# Mutating a minibinder against a cysteine-rich repeat protein

The target is putative cysteine-rich repeat secretory protein 16 from Arabidopsis thaliana.

Target sequence: LNMTNAYLNHKCLANQGKYKPGSWYEKKLQSIIVSIGSGDGFTLGYDMMALGKDSDYVAVTNQCRGDSNGSMCRSCFATAIARVTRCPRYKGAIIWYDQCTLQISPFDTQGKFDKDNDFCMSNKKKMNVDSFGEKWMTFLDNLVGIALKDHLYAAGDTRFGTKKLYGMVQCRLDIYNNSCRECVGHIAVKFQDCWHGKQGARVLGSGCNFRYELYPFVGSNKRGRNLN

Starting binder: MIRLPLSGAIVFFKNGKVKAVSSKAELYDEDYEEVIFMRTFVFTDDPDKAIKEFRKKLEKLIEFYLSL

Predicted structure:
């Protein structure tokens, strides 16, 4: 299978500080990168490792898209790690790929997401249908409901006129159910001008993401059924 | 099947001892040099087996970090 890990975006988090070459921060970060990269392929694609105590702390988190298998997850992580050089010497960074999200931070991110480090990508082609926004929000809400009951991930399709609308939602596996719903609601509202009325879109943050298209884009995952 | 969160820590004490712990409370008022935290999620219908496998992973990480 010829799989390509598509780069989406990155953010170098200046407000989390920088580290010097040769520093203990750099040495700890490199050590974690090697440790995570040598992990087995049987996790759900969520791994977090941190090194340090109190004020000298480094954490790396990698989460793969809910429809990734182990080899795709490991391949995406390896690709994402190679792109860390796009944020040279930043203590914090987020790197998004189609199949995974990597985060580096000088603090424990367990259960937390921020509302500032997110983005939207959308298809230039428009729907030209006034009711699309309501249809997507209803579908997305249903997908979130399913995700909260099962793995914080859901994908499916729904009828949209003579076409099908395919959707996916995922929350990071370490955040709580109420925070997952809050995260998805936040990015949907914040980026409405970006996704509304477009034939496809992806909105990604540090704790959650969603995507819709007029074509199937997930593997054989059967979650998120036809709603109506 | 259930979604089972797994976490652990490996503690390096200043006297050279290395200990695996399941909570930070075990380290209260102790003089340690470094801590490695690890967290993951597994889906399993056999939680006891999953816990044993995670413990083995922690033991391998001790060997890895001691070899540095």
């Amino acid at each position: 299978l010829n799989m390509t890990n598509a780069y989406l975006n990155h953010k170098c988090l200046a407000n989390q500080g920088k580290y010097k070459p040769g520093s203990w921060y750099e040495k700890k970060l490199q050590s974690i990168i090697v440790s995570i990269g040598s992990g087995d392929g049987f996790t759900l694609g969520y791994d977090m490792m941190a090194l340090g105590k109190d004020s000298d702390y480094v954490a790396v988190t990698n989460q793969c898209r809910g429809d990734s298998n182990g080899s795709m997850c490991r391949s995406c992580f390896a690709t994402a790690i190679a792109r860390v050089t796009r944020c040279p010497r930043y203590k914090g960074a987020i790197i998004w790929y189609d199949q995974c999200t990597l985060q580096i931070s000088p603090f424990d991110t367990q259960g937390k997401f921020d509302k500032d480090n997110d983005f939207c990508m959308s298809n230039k082609k428009k729907m030209n249908v006034d009711s699309f926004g309501e249809k997507w929000m209803t579908f997305l809400d249903n997908l979130v409901g399913i995700a909260l009951k099962d793995h914080l991930y859901a994908a499916g399709d729904t009828r949209f006129g003579t076409k099908k609308l395919y959707g996916m939602v995922q929350c990071r596996l370490d955040i709580y159910n109420n925070s997952c719903r809050e995260c998805v609601g936040h990015i949907a509202v914040k980026f409405q001008d970006c996704w509304h009325g477009k034939q496809g879109a992806r909105v990604l943050g540090s704790g959650c993401n969603f995507r819709y298209e007029l074509y199937p884009f997930v593997g054989s995952n059967k979650r998120g059924r036809n709603l109506n | 099947m259930i979604r089972l969160p797994l976490s652990g820590a490996i503690v390096f004490f200043k006297n050279g001892k290395v200990k695996a712990v399941s909570s930070k409370a075990e380290l209260y008022d102790e003089d340690y040099e470094e801590v490695i935290f690890m967290r993951t999620f597994v889906f399993t219908d056999d939680p006891d087996k999953a816990i044993k496998e995670f413990r083995k992973k922690l033991e391998k990480l001790i060997e890895f970090y001691l070899s540095l």

All structures and binding effects here are computed predictions, plausible but unmeasured.

## The pairing strand and its surroundings

Round 1 mutates binder phenylalanine 37 to lysine in strand 3 and phenylalanine 64 to asparagine in the helix. Phe37 pairs backbones with target Ala50, and Phe64 rests on target Val34. Predicted affinity decreases, so the starting design remains the baseline. The mutant cannot be placed reliably, leaving no contacts to interpret.

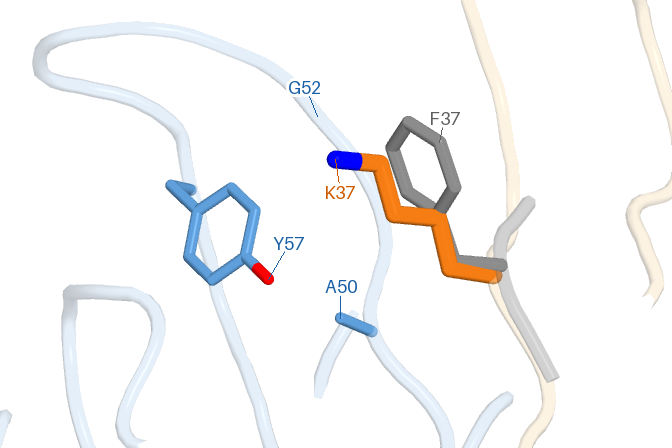
Phenylalanine 37 to lysine, with the old side chain gray, the new one orange, and target Ala50, Gly52 and Tyr57 blue. Each close-up shows one of several predicted models, with close polar atoms joined by dashes; only those that persist from model to model count as bonds in the text.

Round 2 changes tyrosine 32 to glutamate, arginine 39 to serine and phenylalanine 41 to asparagine. Loop residue Tyr32 touches target Lys53; on strand 3, Arg39 forms a salt bridge with target Asp108, and Phe41 lies against target Tyr46, Leu173 and Asp174. Predicted binding is similar, and the baseline stays. Ser39 and Asn41 pair with the target backbone, which may offset the lost bridge and packing.

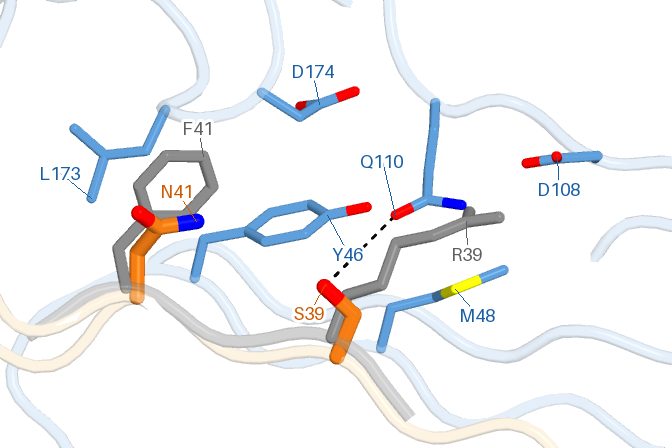
Arginine 39 to serine and phenylalanine 41 to asparagine, with target Tyr46, Met48, Asp108 and Leu173.

Round 3 combines phenylalanine 37 to lysine with phenylalanine 43 to alanine. The former pairs with target Ala50, while the latter contacts target Leu44 and His151. The mutant underperforms in silico and is dropped. The binder shifts, with Lys37 now pairing with target Gly52 and Ala43 only grazing the surface, which suggests a slipped strand.

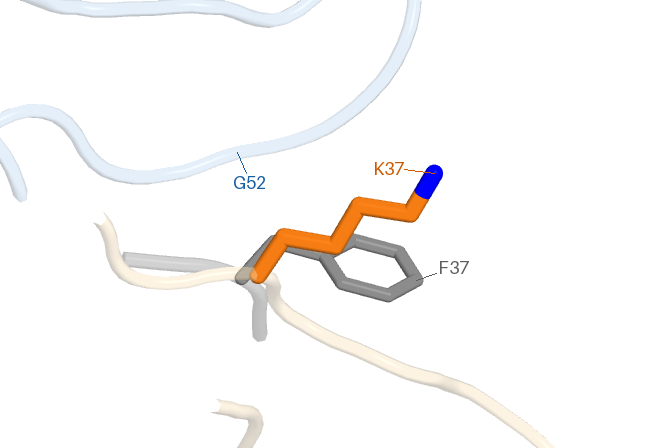
Phenylalanine 37 to lysine near target Gly52, with the old binder overlaid on the new pose.

Round 4 tries tyrosine 32 to glutamate and phenylalanine 37 to leucine, where the backbone bonds to target Lys53 and Ala50, respectively. Predicted affinity holds level, and neither is kept. Both bonds survive, and Leu37 meets target Met48, so an aromatic ring seems optional here.

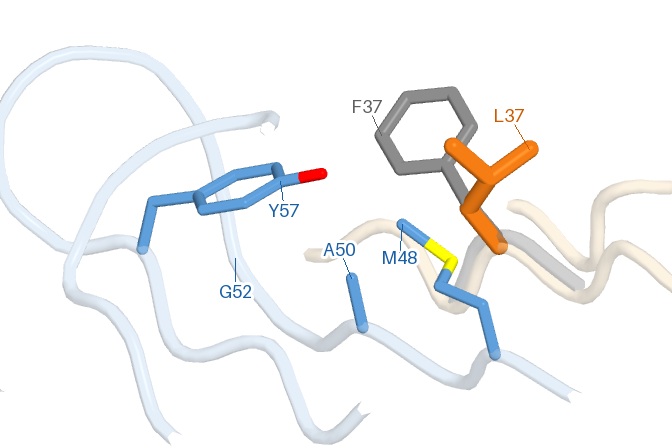
Phenylalanine 37 to leucine, with target Met48 and Ala50.

Round 5 mutates phenylalanine 41 to valine and phenylalanine 43 to glutamine, replacing rings that cover target Tyr46, Leu173, Leu44 and His151. The design performs comparably in silico and is set aside. In a shifted pose, Gln43 makes little contact, but Val41 pairs with target Tyr46, perhaps compensating.

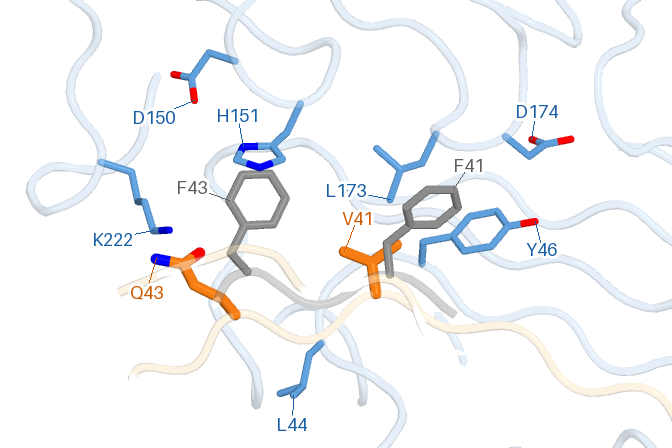
Phenylalanine 41 to valine and phenylalanine 43 to glutamine, with target Leu44, Tyr46, His151 and Leu173.

Round 6 changes arginine 39 to serine and threonine 40 to serine. Arg39 contacts target Met48, Asp108 and Gln110, and Thr40 hydrogen-bonds to target Tyr46 and Asp47. This design is predicted to bind more tightly and becomes the baseline. The serines retain the bonds to Met48 and Asp47, while binder Val42 reaches target Thr43 and binder Phe43 pairs with target Leu44. Smaller side chains may let the strand settle, though neither mutation is tested alone.

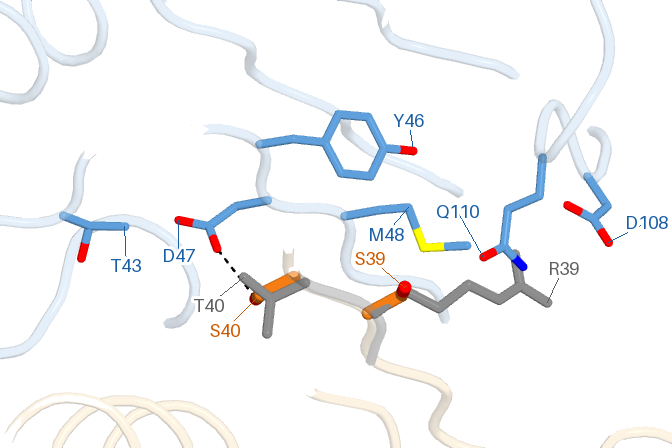
Arginine 39 to serine and threonine 40 to serine, with target Tyr46, Asp47, Met48 and Asp108.

## The helix and the strand beside it

Round 7 mutates glutamate 59 to lysine and lysine 60 to arginine in the helix. Glu59 has no lasting target contact, and Lys60 brushes target Ser35 and Ser38. Expected binding is essentially unchanged, and the baseline stands. Arg60 adds a hydrogen bond to Ser38, possibly worth little in competition with water.

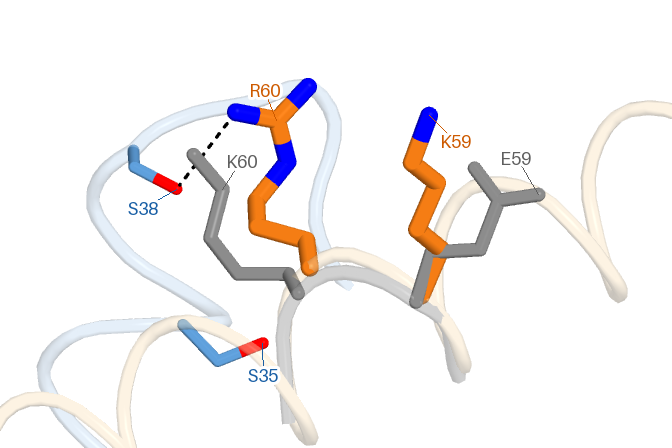
Glutamate 59 to lysine and lysine 60 to arginine, with target Ser35 and Ser38.

Round 8 tries serine 39 to proline and valine 42 to isoleucine. Ser39 pairs with target Met48, and Val42 touches target Thr43. Predicted affinity stays about the same, so neither carries forward. The pose moves, with Ile42 still on Thr43. Proline, lacking an amide hydrogen, loses the pairing but leans against Met48, which may compensate.

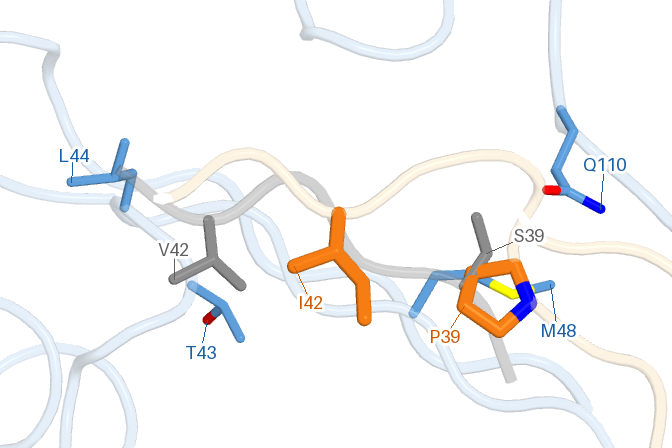
Serine 39 to proline and valine 42 to isoleucine, with target Thr43 and Met48.

Round 9 changes valine 35 to phenylalanine and phenylalanine 37 to lysine. Val35 pairs with target Gly52, and the Phe37 ring lies on target Met48 and Gln110. The result is expected to be a far weaker binder and is discarded. The contacts do not explain this: pairing persists, and Lys37 even gains a salt bridge to target Asp108. Still, every Lys37 variant underperforms in silico, hinting that partly burying a charge here is costly.

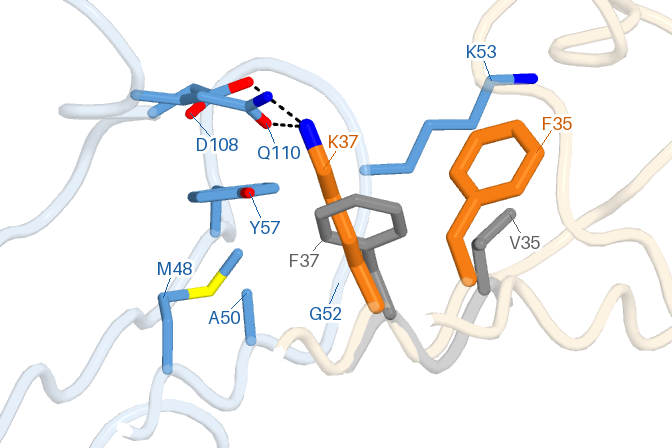
Valine 35 to phenylalanine and phenylalanine 37 to lysine, with target Met48, Gly52, Lys53 and Asp108.

Round 10 mutates isoleucine 36 to tyrosine, phenylalanine 41 to tryptophan and phenylalanine 43 to valine. Ile36 touches target Leu51, while the phenylalanines pair with target Tyr46 and Leu44. The mutant is predicted to bind more weakly and is dropped. Tyr36 and Trp41 keep their partners, but the binder shifts and Val43 loses its backbone bond, possibly because the added bulk displaces the strand.

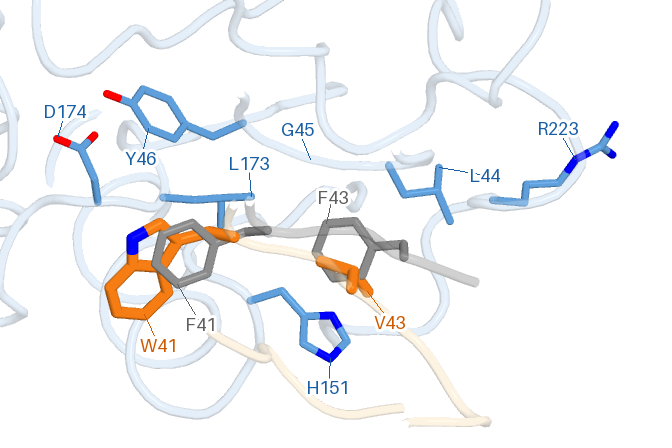
Phenylalanine 41 to tryptophan and phenylalanine 43 to valine, with target Leu44, Tyr46, His151 and Leu173.

Round 11 combines serine 39 to tyrosine with leucine 61 to tyrosine. Ser39 pairs with target Met48, and helix residue Leu61 nestles among target Ser31, Ile32, Ser35, Met49 and Leu51. Predicted affinity decreases sharply, and the baseline stays. Tyr39 adds packing on target Tyr46 and Gln110; Tyr61 keeps its neighbors but loses a backbone bond to Ser35. Crowding at 61 is plausible, though the two effects cannot be separated.

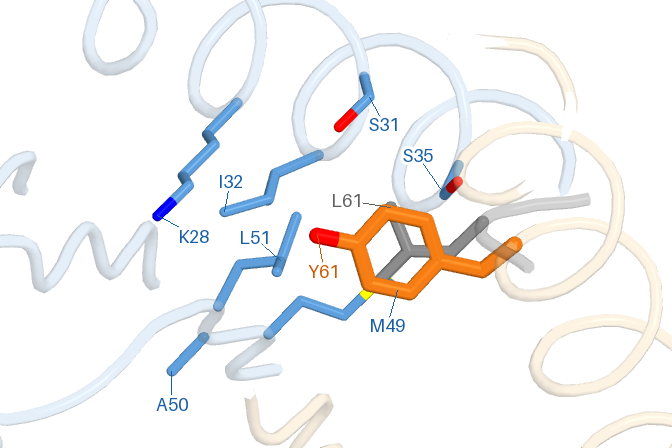
Leucine 61 to tyrosine, with target Ile32, Ser35, Met49 and Leu51.

## The sheet and the target's flanking loops

Round 12 changes arginine 3 to serine and phenylalanine 37 to methionine. Arg3, in strand 1, contacts target His151 and Leu173, and Phe37 covers target Met48 and Gln110. The design matches the baseline in silico and is not kept. Ser3 still touches His151 and Met37 pairs with target Ala50, suggesting again that 37 accepts other nonpolar residues.

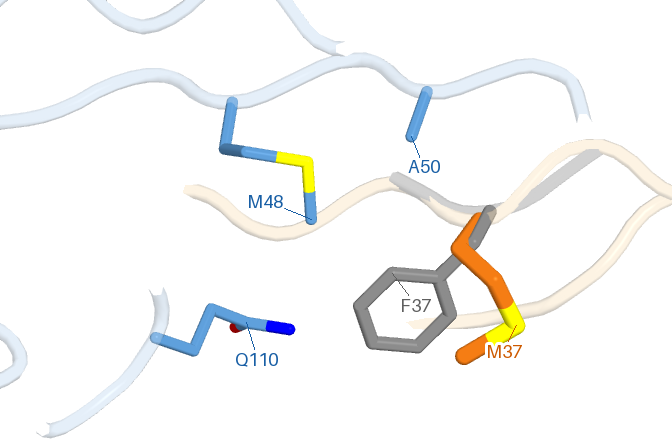
Phenylalanine 37 to methionine, with target Met48, Ala50 and Gln110.

Round 13 mutates valine 35 to threonine and phenylalanine 41 to histidine. Val35 pairs with target Gly52, and Phe41 contacts target Tyr46, Leu173 and Asp174. Predicted affinity increases, and both mutations enter the baseline. Thr35 adds a side-chain hydrogen bond to the Gly52 backbone, while His41 keeps Tyr46 and Leu173 but leaves Asp174. Either the hydroxyl or the smaller, polar ring could be responsible.

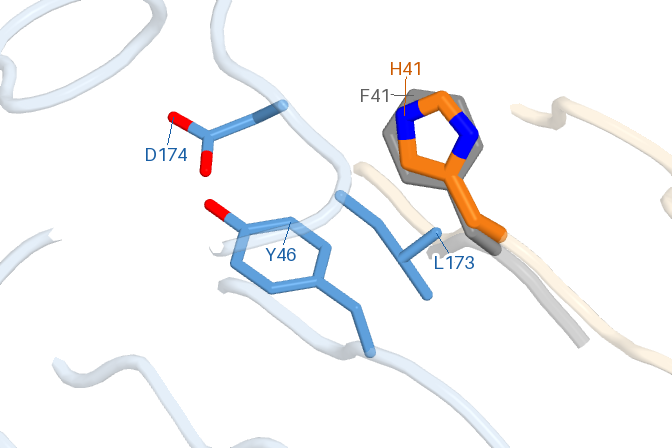
Phenylalanine 41 to histidine, with target Tyr46, Leu173 and Asp174.

Round 14 tries lysine 24 to leucine, phenylalanine 43 to alanine and phenylalanine 64 to leucine. Lys24, in strand 2, bridges to target Asp108; Phe43 spreads across target Leu44, Gly45, His151, Leu173 and Arg223; Phe64 sits on the target helix. Predicted binding is comparable, and the baseline stands. Leu24 loses contact, but Ala43 still pairs with Leu44 and Leu64 touches target Ser31 and Val34. A new salt bridge from binder Asp31 to target Lys53 may balance the losses.

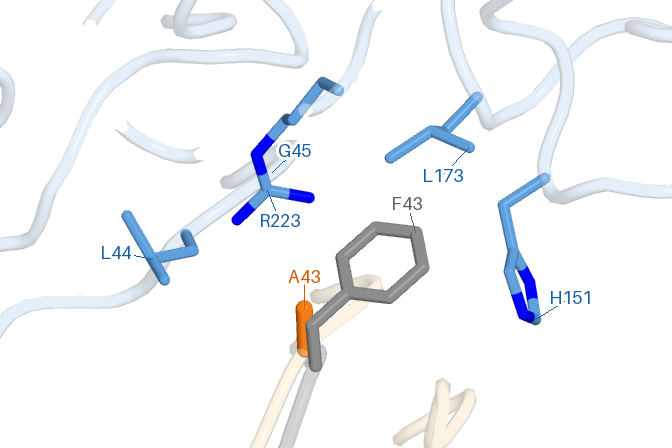
Phenylalanine 43 to alanine, with target Leu44, His151 and Arg223.

Round 15 changes proline 5 to tyrosine, valine 42 to threonine and phenylalanine 43 to aspartate. Pro5, in strand 1, has no stable target partner, Val42 touches target Thr43, and Phe43 spans target Leu44, His151 and Arg223. The mutant outperforms the baseline in silico and replaces it. Thr42 hydrogen-bonds to the Thr43 backbone and Asp43 forms a salt bridge with Arg223. These polar matches likely help, although Tyr5, without steady contact, could act indirectly.

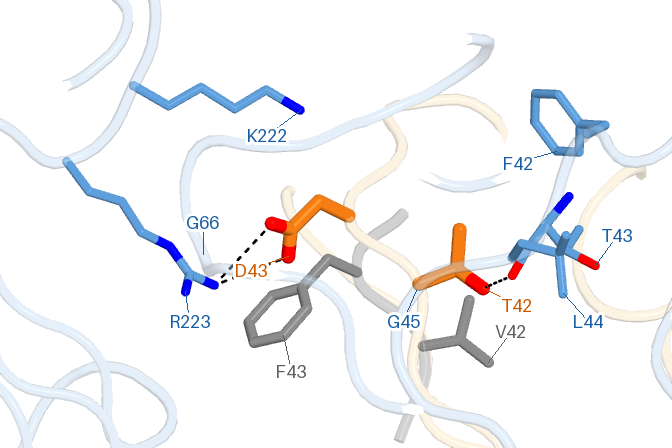
Valine 42 to threonine and phenylalanine 43 to aspartate, with target Thr43, Leu44 and Arg223.

Round 16 mutates serine 39 to glutamate, histidine 41 to phenylalanine and phenylalanine 64 to leucine. Ser39 and His41 pair with target Met48 and Tyr46, and Phe64 touches target Ser31 and Val34. The design is predicted to bind much more weakly and is discarded. No dependable pose emerges. Since Phe41 and Leu64 are tolerated in earlier backgrounds, Glu39 is a suspect, perhaps repelled by target Asp108.

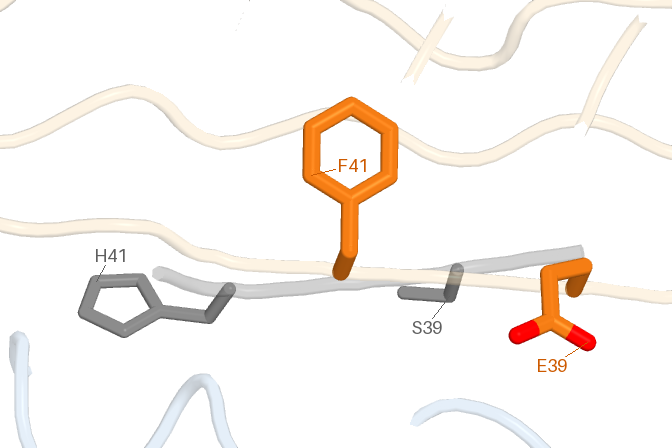
Serine 39 to glutamate and histidine 41 to phenylalanine, with the old binder overlaid on the new pose.

## The whole interface

The best design comes from round 15 and is predicted to bind far more tightly than the start. It carries Tyr5, Thr35, Ser39, Ser40, His41, Thr42 and Asp43.

Final binder: MIRLYLSGAIVFFKNGKVKAVSSKAELYDEDYEETIFMSSHTDTDDPDKAIKEFRKKLEKLIEFYLSL

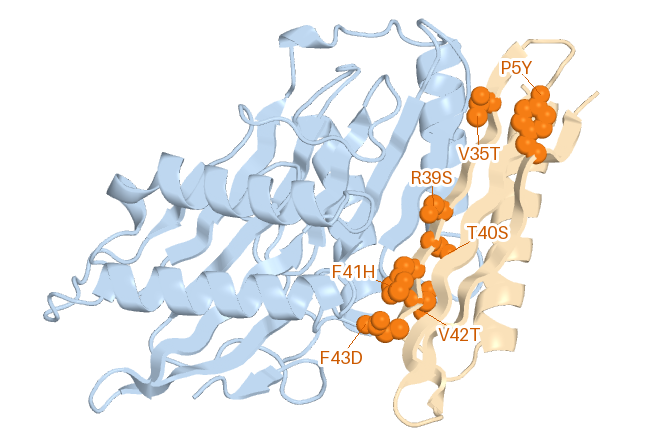
The final complex, with the target pale blue, the binder pale orange and mutated side chains as orange spheres.

The predictions favor a binder strand whose positions 35, 37, 39 and 41 pair backbones with target Gly52, Ala50, Met48 and Tyr46. Its middle stays nonpolar: binder Ile36 and Met38 cover target Leu51 and Met49, and 37 accepts phenylalanine, leucine or methionine. Binder Leu61 and Phe64 add hydrophobic packing on the target helix, while binder Glu34 and Lys57 form salt bridges with target Lys28 and Asp47.

Around this core, the favored binder residues are compact and polar: threonine at 35 and 42, serine at 39 and 40, histidine at 41, and aspartate at 43 facing target Arg223. The predictions argue most consistently against lysine at 37, and more tentatively against glutamate or tyrosine at 39, added bulk at 36, 41 or 61, and asparagine at 64. All these preferences are inferred from mutations made in combination.